# Mutating a minibinder against a bacterial DUF433 domain-containing protein

Our target was a DUF433 domain-containing protein from bacteria.

Target sequence: MRQVPMRFERITLNPAVATGKACIRDLRFPVSRLLGLLAAGESRESVLKAYPYLEAADIDEALRYAAFLAEDETVELAE

Starting binder: SLPREINNLYKEIKSSAKEARRRGLSSEKMYEAELIVGLALVIVLFAKDNPDSEKVKENAHNSLTKLVSSIKGLL

In silico complex, binder last:
């Protein structure tokens, strides 16, 4: 019997890595760090150049993970 | 105000993604919509974490404006 894989295969939770933070493909690179770079305005090209062990699909999956979180988030800036 | 405009752009992006799902757009278009929503969320969170920076808010406004255009183009 074949099971459908986890939706976010590039996002791993390893208790031995970064105290169990969600990381990119068992790298010691938290998803939150990648998303923070993008939020600060780093381009995809700049991120991949600065961190050559990352892949374009890692960036895509991190953004899709953020979209998943956004379904239950209400966020607004104060005026 | 810039915060109000940012909040409205974010709401528009989420509303557009909801409309795309309601219309049953292709898997390719829904994939793109997911990327846009994800990026929009992290842009808004970054601006929220930097409330005293007009530059951060201006960059967020510019980026979200482009994302609104992109997600509307999928519809």
């Amino acid at each position: 019997m074949r099971q459908v894989p986890m939706r976010f295969e590039r996002i791993t939770l390893n208790p031995a890595v970064a105290t169990g933070k969600a990381c990119i493909r068992d790298l010691r690179f938290p998803v939150s760090r990648l998303l923070g770079l993008l939020a600060a305005g780093e381009s995809r090209e700049s991120v991949l150049k600065a961190y050559p062990y990352l892949e374009a699909a890692d960036i895509d999956e991190a953004l899709r993970y953020a979209a998943f979180l956004a379904e239950d988030e209400t966020v607004e800036l104060a005026e | 105000s810039l915060p109000r405009e940012i909040n409205n752009l974010y709401k528009e992006i989420k509303s557009s993604a909801k409309e795309a799902r309601r219309r049953g757009l292709s898997s390719e278009k829904m994939y793109e919509a997911e990327l846009i929503v994800g990026l929009a969320l992290v842009i808004v969170l970054f601006a929220k974490d930097n409330p005293d920076s007009e530059k951060v808010k201006e960059n967020a406004h510019n980026s979200l404006t482009k994302l609104v255009s992109s997600i509307k183009g999928l519809l």

Every structure and binding outcome here was predicted by computer, and none was measured.

## Step 1: L35G and L45Q

We began with L35G and L45Q, which together were predicted to be a setback. In the binder's second helix, Leu35 had rested against target Asp60 and Arg64, and Leu45 against target Val75. Glycine, with no side chain, and polar glutamine only grazed the target, and binder Lys14 lost its hydrogen bond to the backbone of target Ala70. Lost packing was a plausible cause, though we couldn't divide the blame. The starting design remained the parent, the best design so far.

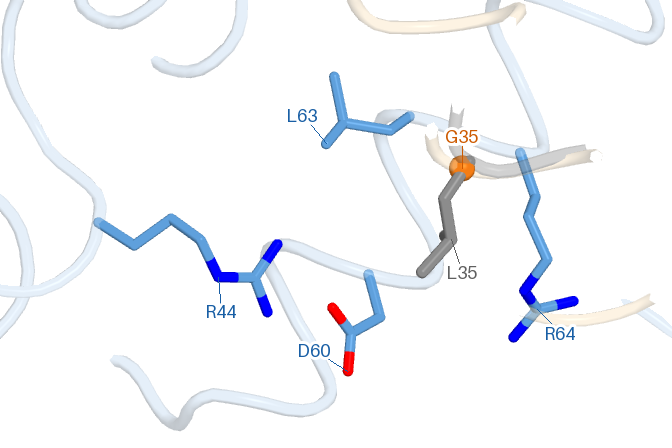
L35G beside target Arg44, Asp60, Leu63 and Arg64, with the old side chain in gray, the new residue in orange and the target's residues in blue. The close-ups each come from a single predicted structure, whose polar contacts are dashed; some don't hold up in repeat predictions, and the text doesn't count them.

## Step 2: Y31K

The prediction for Y31K was that it might make the binder less potent than the parent. Tyr31, in the binder's second helix, had hydrogen-bonded to target Asp60 and leaned on target Arg64. You might expect lysine to find that aspartate, but it formed no lasting contact, and binder Leu35 shifted from target Arg64 to Leu63. Losing the tyrosine's interactions probably mattered in this background.

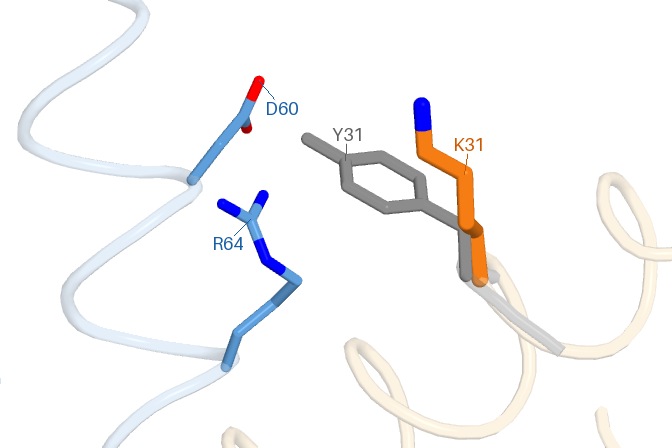
Y31K with target Asp60 and Arg64.

## Step 3: L45T

L45T seemed not to matter for predicted binding. The binder's second-helix leucine had sat against target Val75, which the shorter threonine hardly reached. That suggested close packing at this position was dispensable. With nothing gained, the parent stayed.

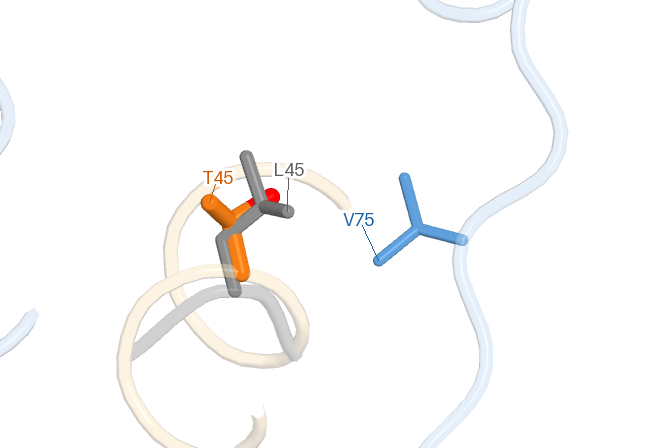
L45T next to target Val75.

## Step 4: N59R

N59R was likely a wash, according to the prediction. Asn59, in the binder's third helix, had no stable partner on the target, and even the long arginine only brushed target Ala40. The position appeared peripheral, and the mutation wasn't kept.

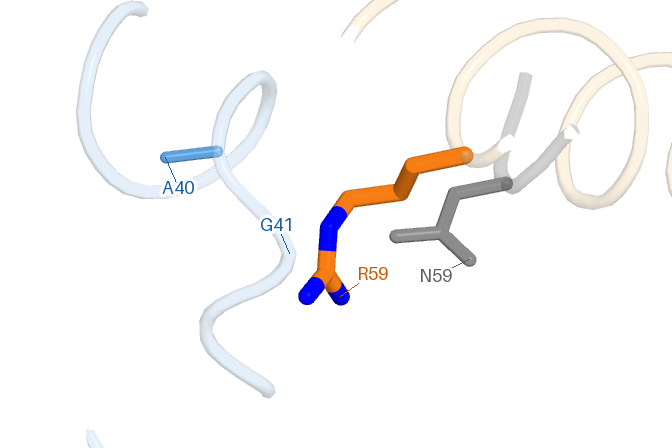
N59R with target Ala40 and Gly41.

## Step 5: E34W and G38V

E34W with G38V was expected to leave the binder far less potent than the parent. In the binder's second helix, Glu34 had formed a salt bridge with target Arg64, while Gly38 lay just within reach of target Leu63, Ala66 and Ala67. The variant couldn't be placed reliably, so its contacts were unknown. Tryptophan removed the negative charge, and valine may have crowded a spot where the helices came close. Either could have been responsible.

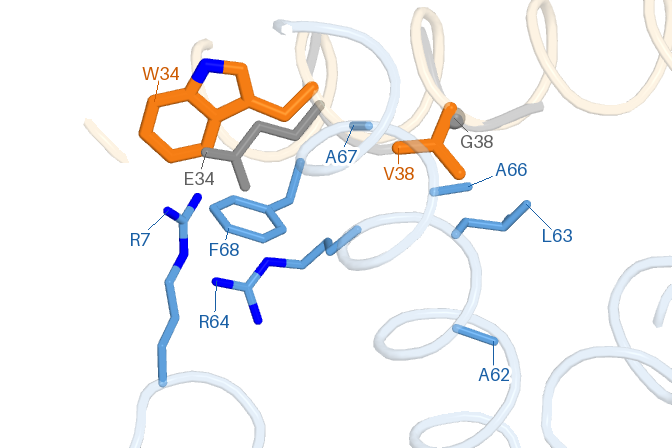
E34W and G38V laid onto the parent's pose, with target Arg7, Ala62, Leu63, Arg64, Ala66, Ala67 and Phe68.

## Step 6: V42R

V42R seemed to hurt predicted binding severely. Val42, in the binder's second helix, had nestled against the target's Leu35 and Ala39. With arginine, no trustworthy arrangement of the complex emerged. Burying a charge is costly, and a long, charged side chain probably didn't suit this nonpolar patch.

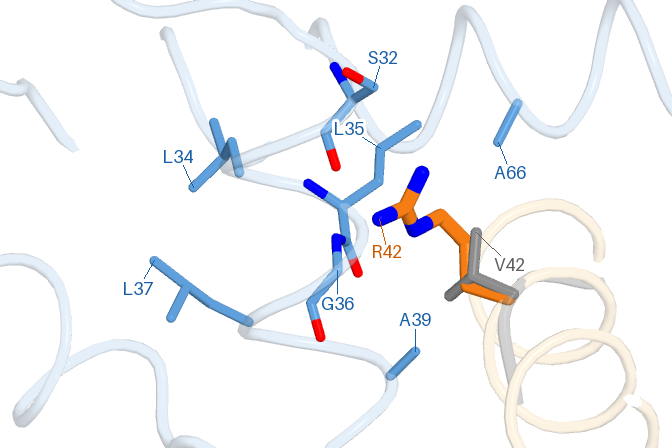
V42R laid onto the parent's pose, among target residues including Leu35, Gly36, Ala39 and Ala66.

## Step 7: K11Y

K11Y was computed to be roughly a wash. Lys11, in the binder's first helix, had only skimmed target Glu76, and tyrosine found no consistent partner. A hydrogen bond did appear between binder Ser1 and target Glu79, but chain ends tend to be mobile, so it may have been worth little. The parent stayed.

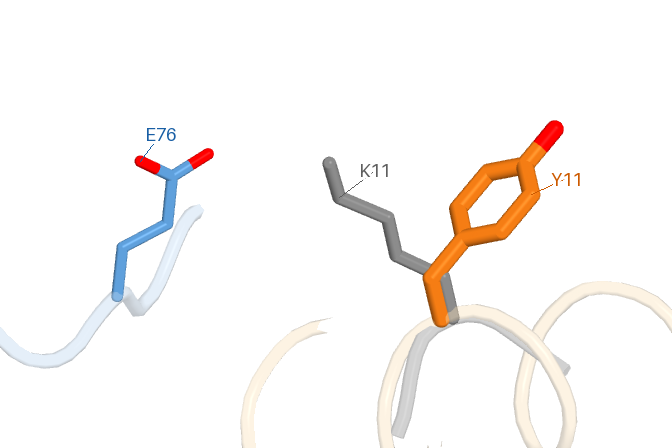
K11Y with target Glu76.

## Step 8: L35D

The prediction suggested that L35D might render the binder less potent than the parent. Recall that this second-helix leucine lay against target Asp60 and Arg64. The variant's placement was uncertain, so we could only infer a reason: aspartate offered less packing surface and may have been repelled by target Asp60.

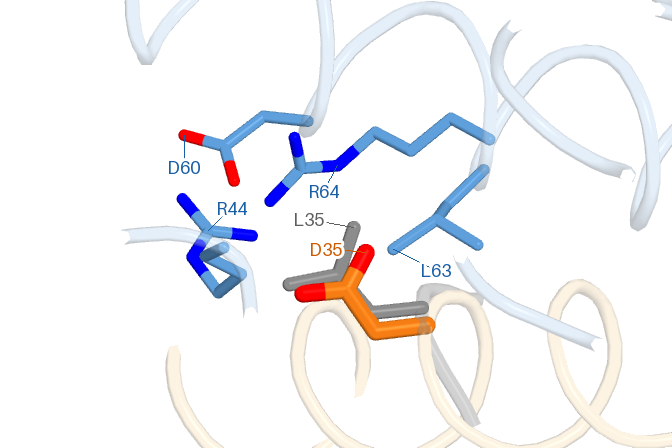
L35D with target Arg44, Asp60, Leu63 and Arg64.

## Step 9: A47W

A47W appeared to harm modelled binding. The small Ala47, in the binder's second helix, had fitted against target Leu77. The tryptophan variant gave no dependable picture of the interface. Perhaps a space that suited a methyl group couldn't take an indole ring.

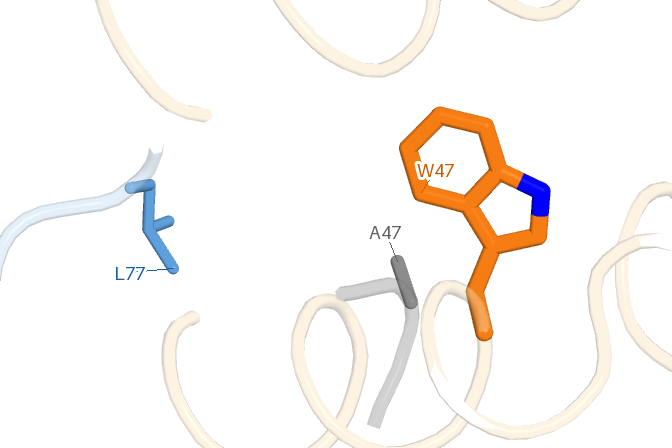
A47W beside target Leu77.

## Step 10: L35K

L35K was likely an improvement in predicted binding. Like leucine, the lysine lay against target Asp60 and Arg64, but it also reached target Leu63 and made a salt bridge with Asp60. Think of lysine as a hydrocarbon stalk with a charged tip. Here it could both pack and pair with the acid, a combination that neither glycine nor aspartate offered. That apparently outweighed the nearby positive charge of target Arg44. The L35K design became the parent.

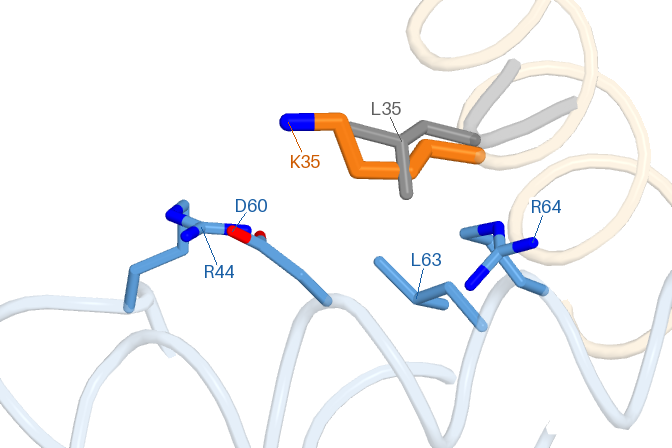
L35K with target Arg44, Asp60, Leu63 and Arg64.

## Step 11: P3V and N59R

P3V with N59R was predicted to make the binder less potent than its new parent. In the binder's first helix, valine contacted target Leu77 just as Pro3 had, and in the third helix, neither asparagine nor arginine held on to the target. The contacts didn't explain the decline, and the pair was dropped.

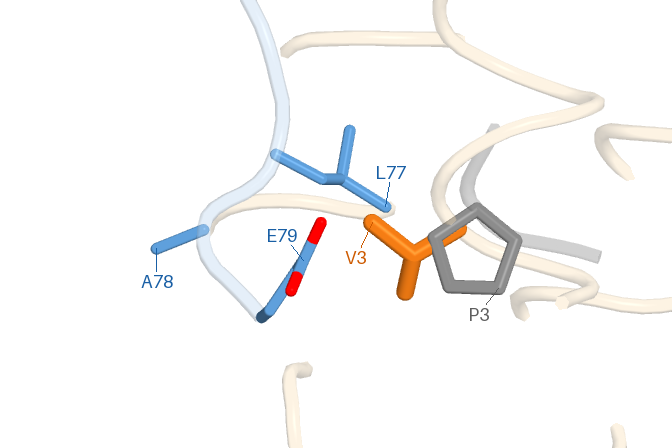
P3V with target Leu77, Ala78 and Glu79.

## Step 12: Y31W and K48N

Y31W with K48N, both in the second helix, seemed to hurt computed binding badly. Binder Tyr31 had rested on target Asp60 and Arg64, whereas tryptophan kept only the arginine. At binder position 48, lysine and asparagine alike merely grazed target Val75, Glu76 and Leu77. Elsewhere, binder Leu41 came away from target Ala66 and Val75, while binder Lys11 gained a salt bridge with target Glu76. The lost packing may have outweighed that bridge, but neither mutation was tested alone.

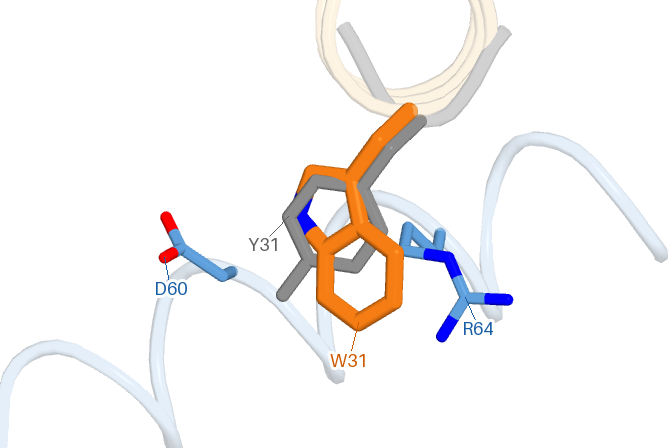
Y31W with target Asp60 and Arg64.

## Step 13: E34W and V44F

E34W with V44F was predicted to be a large setback. In the binder's second helix, Glu34 had paired with target Arg64, and Val44 had lightly touched target Val75 and Leu77. The variant couldn't be positioned with any certainty. Both designs carrying E34W had now fared very poorly, which cast suspicion on losing the salt bridge, but each also carried another enlarged side chain that could have done the damage.

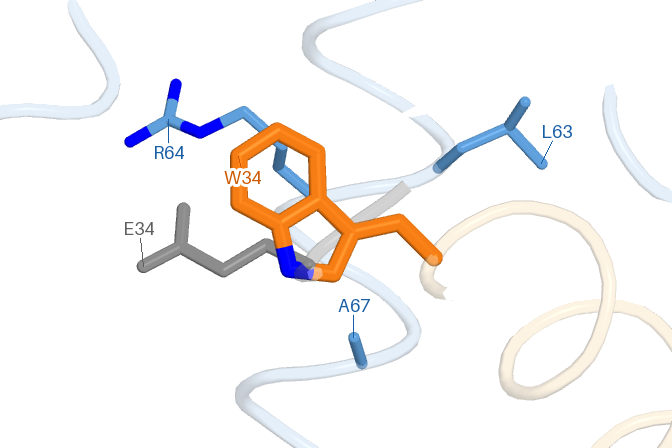
E34W with target Leu63, Arg64 and Ala67.

## Step 14: P3V

P3V alone was expected to lower the binder's potency relative to the parent. Valine kept the proline's contact with target Leu77 and added target Glu79, while binder Lys35 slipped off target Leu63. The local contacts offered no clear reason, though proline often suits the start of a helix and may have helped shape this one. So P3V didn't need N59R to produce a decline.

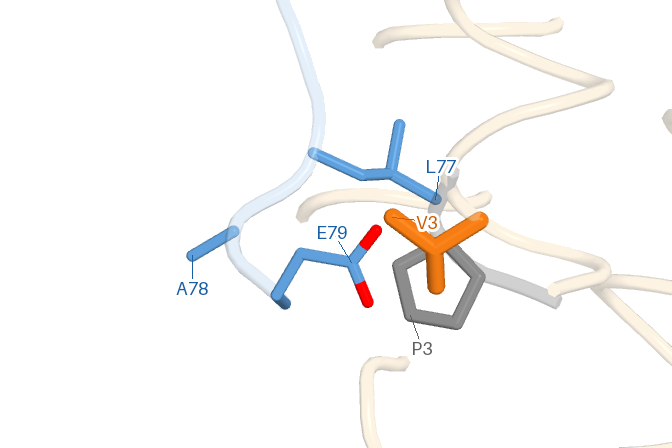
P3V beside target Leu77, Ala78 and Glu79.

## Step 15: K35T

K35T seemed to weaken predicted binding. Threonine still sat against target Asp60 and Leu63, but gave up the lysine's salt bridge to Asp60 and its contact with target Arg64. Binder Val42 gained target Leu38, while binder Lys14 lost its hydrogen bond to the backbone of target Ala70. Relieving the like-charge encounter with target Arg44 apparently didn't make up for lysine's reach and charge pairing, and the parent kept Lys35.

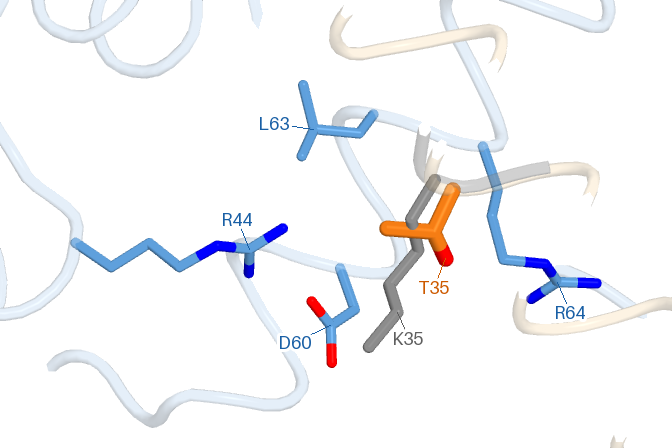
K35T with target Arg44, Asp60, Leu63 and Arg64.

## Step 16: Y31K and L41F

Y31K with L41F was likely an improvement, by the prediction. In the binder's second helix, Leu41 had covered target Ala66, Ala70 and Val75, and the broader phenylalanine extended that to target Leu69 and Leu77. Binder Lys31 only brushed target Arg64, where tyrosine had lain against both Asp60 and Arg64. Target Leu77 also traded binder Pro3 and Ile6 for binder Tyr10 and Val44, and binder Asn7 came off target Glu76.

Y31K alone had been unfavorable, so it was tempting to credit the aromatic ring on this nonpolar surface. But that test used an earlier parent, and L41F was never tried alone. Both mutations joined L35K in the new parent.

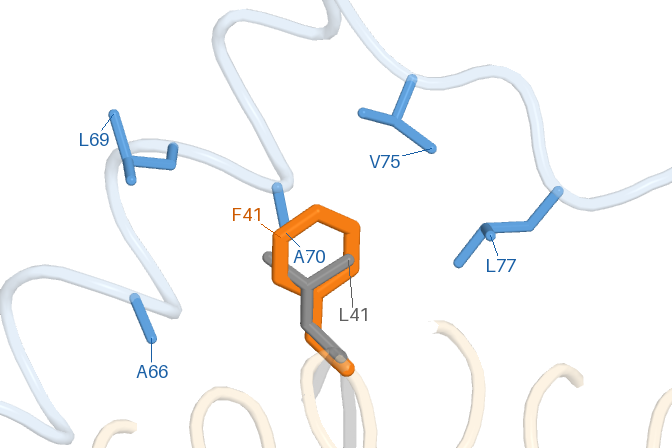
L41F with target Ala66, Leu69, Ala70, Val75 and Leu77.

## Step 17: F46A

The prediction for F46A was that it might render the binder more potent than the parent. Phe46, in the binder's second helix, had lain across target Ala39 and Ala40, and alanine scarcely reached Ala39. Meanwhile, binder Arg4 gained a salt bridge with target Glu79, and target Leu77 returned to binder Pro3 and Ile6, leaving binder Tyr10, Phe41 and Val44. Removing a bulky ring may have let the partners settle together differently, though the local contacts alone didn't explain the gain. F46A was kept.

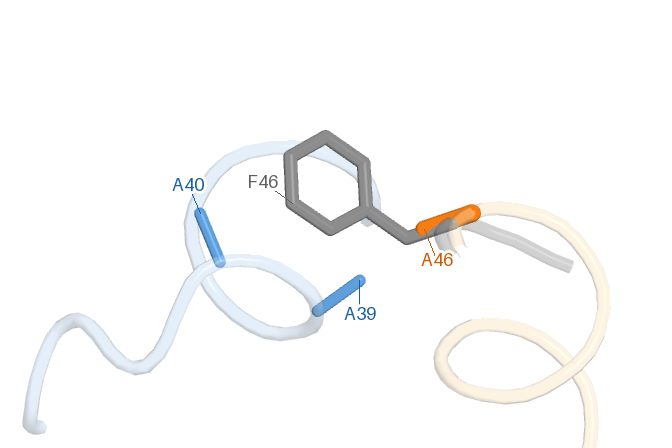
F46A with target Ala39 and Ala40.

## The design with Y31K, L35K, L41F and F46A

The best design carried Y31K, L35K, L41F and F46A. It was predicted to bind far better than the starting design, with a confidently modelled interface.

Final binder: SLPREINNLYKEIKSSAKEARRRGLSSEKMKEAEKIVGLAFVIVLAAKDNPDSEKVKENAHNSLTKLVSSIKGLL

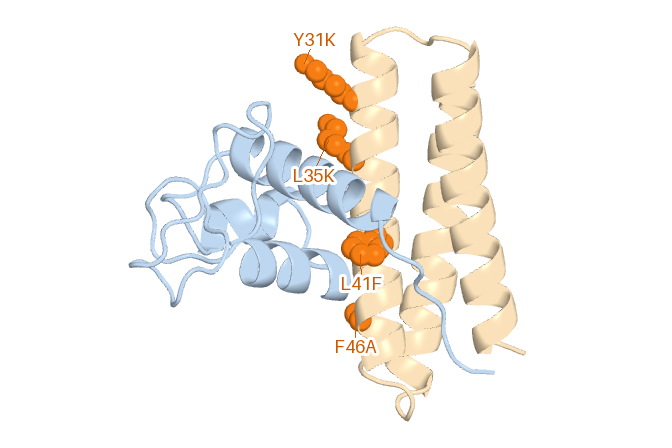
The whole final complex, with the target in pale blue, the binder in pale orange and the side chains changed from the start as orange spheres.

So what did this target want? The predictions favored a binder whose second helix matched both its charged and its nonpolar surfaces. For the charges, binder Glu34 paired with target Arg64, and a long, positive Lys35 paired with target Asp60. For the nonpolar surface, binder Val37, Leu39 and Val42 met the target's alanines and leucines, while an aromatic Phe41 spanned target Ala66, Ala70, Glu73 and Val75. Small side chains were favored at binder positions 46 and 47.

The favored design also held the target's tail. Binder Pro3, Ile6, Ala47 and Lys57 gathered around target Leu77, binder Asn7 hydrogen-bonded to that residue's backbone, and binder Arg4 paired with target Glu79.

The predictions argued against arginine at binder position 42, tryptophan at 47, aspartate or threonine at 35, and valine at 3. Tryptophan at 31 or 34 was suspect, though tested only in pairs, and lysine at 31 was favored only alongside Lys35 and Phe41. The single mutations tried at binder positions 11, 45 and 59 made little predicted difference.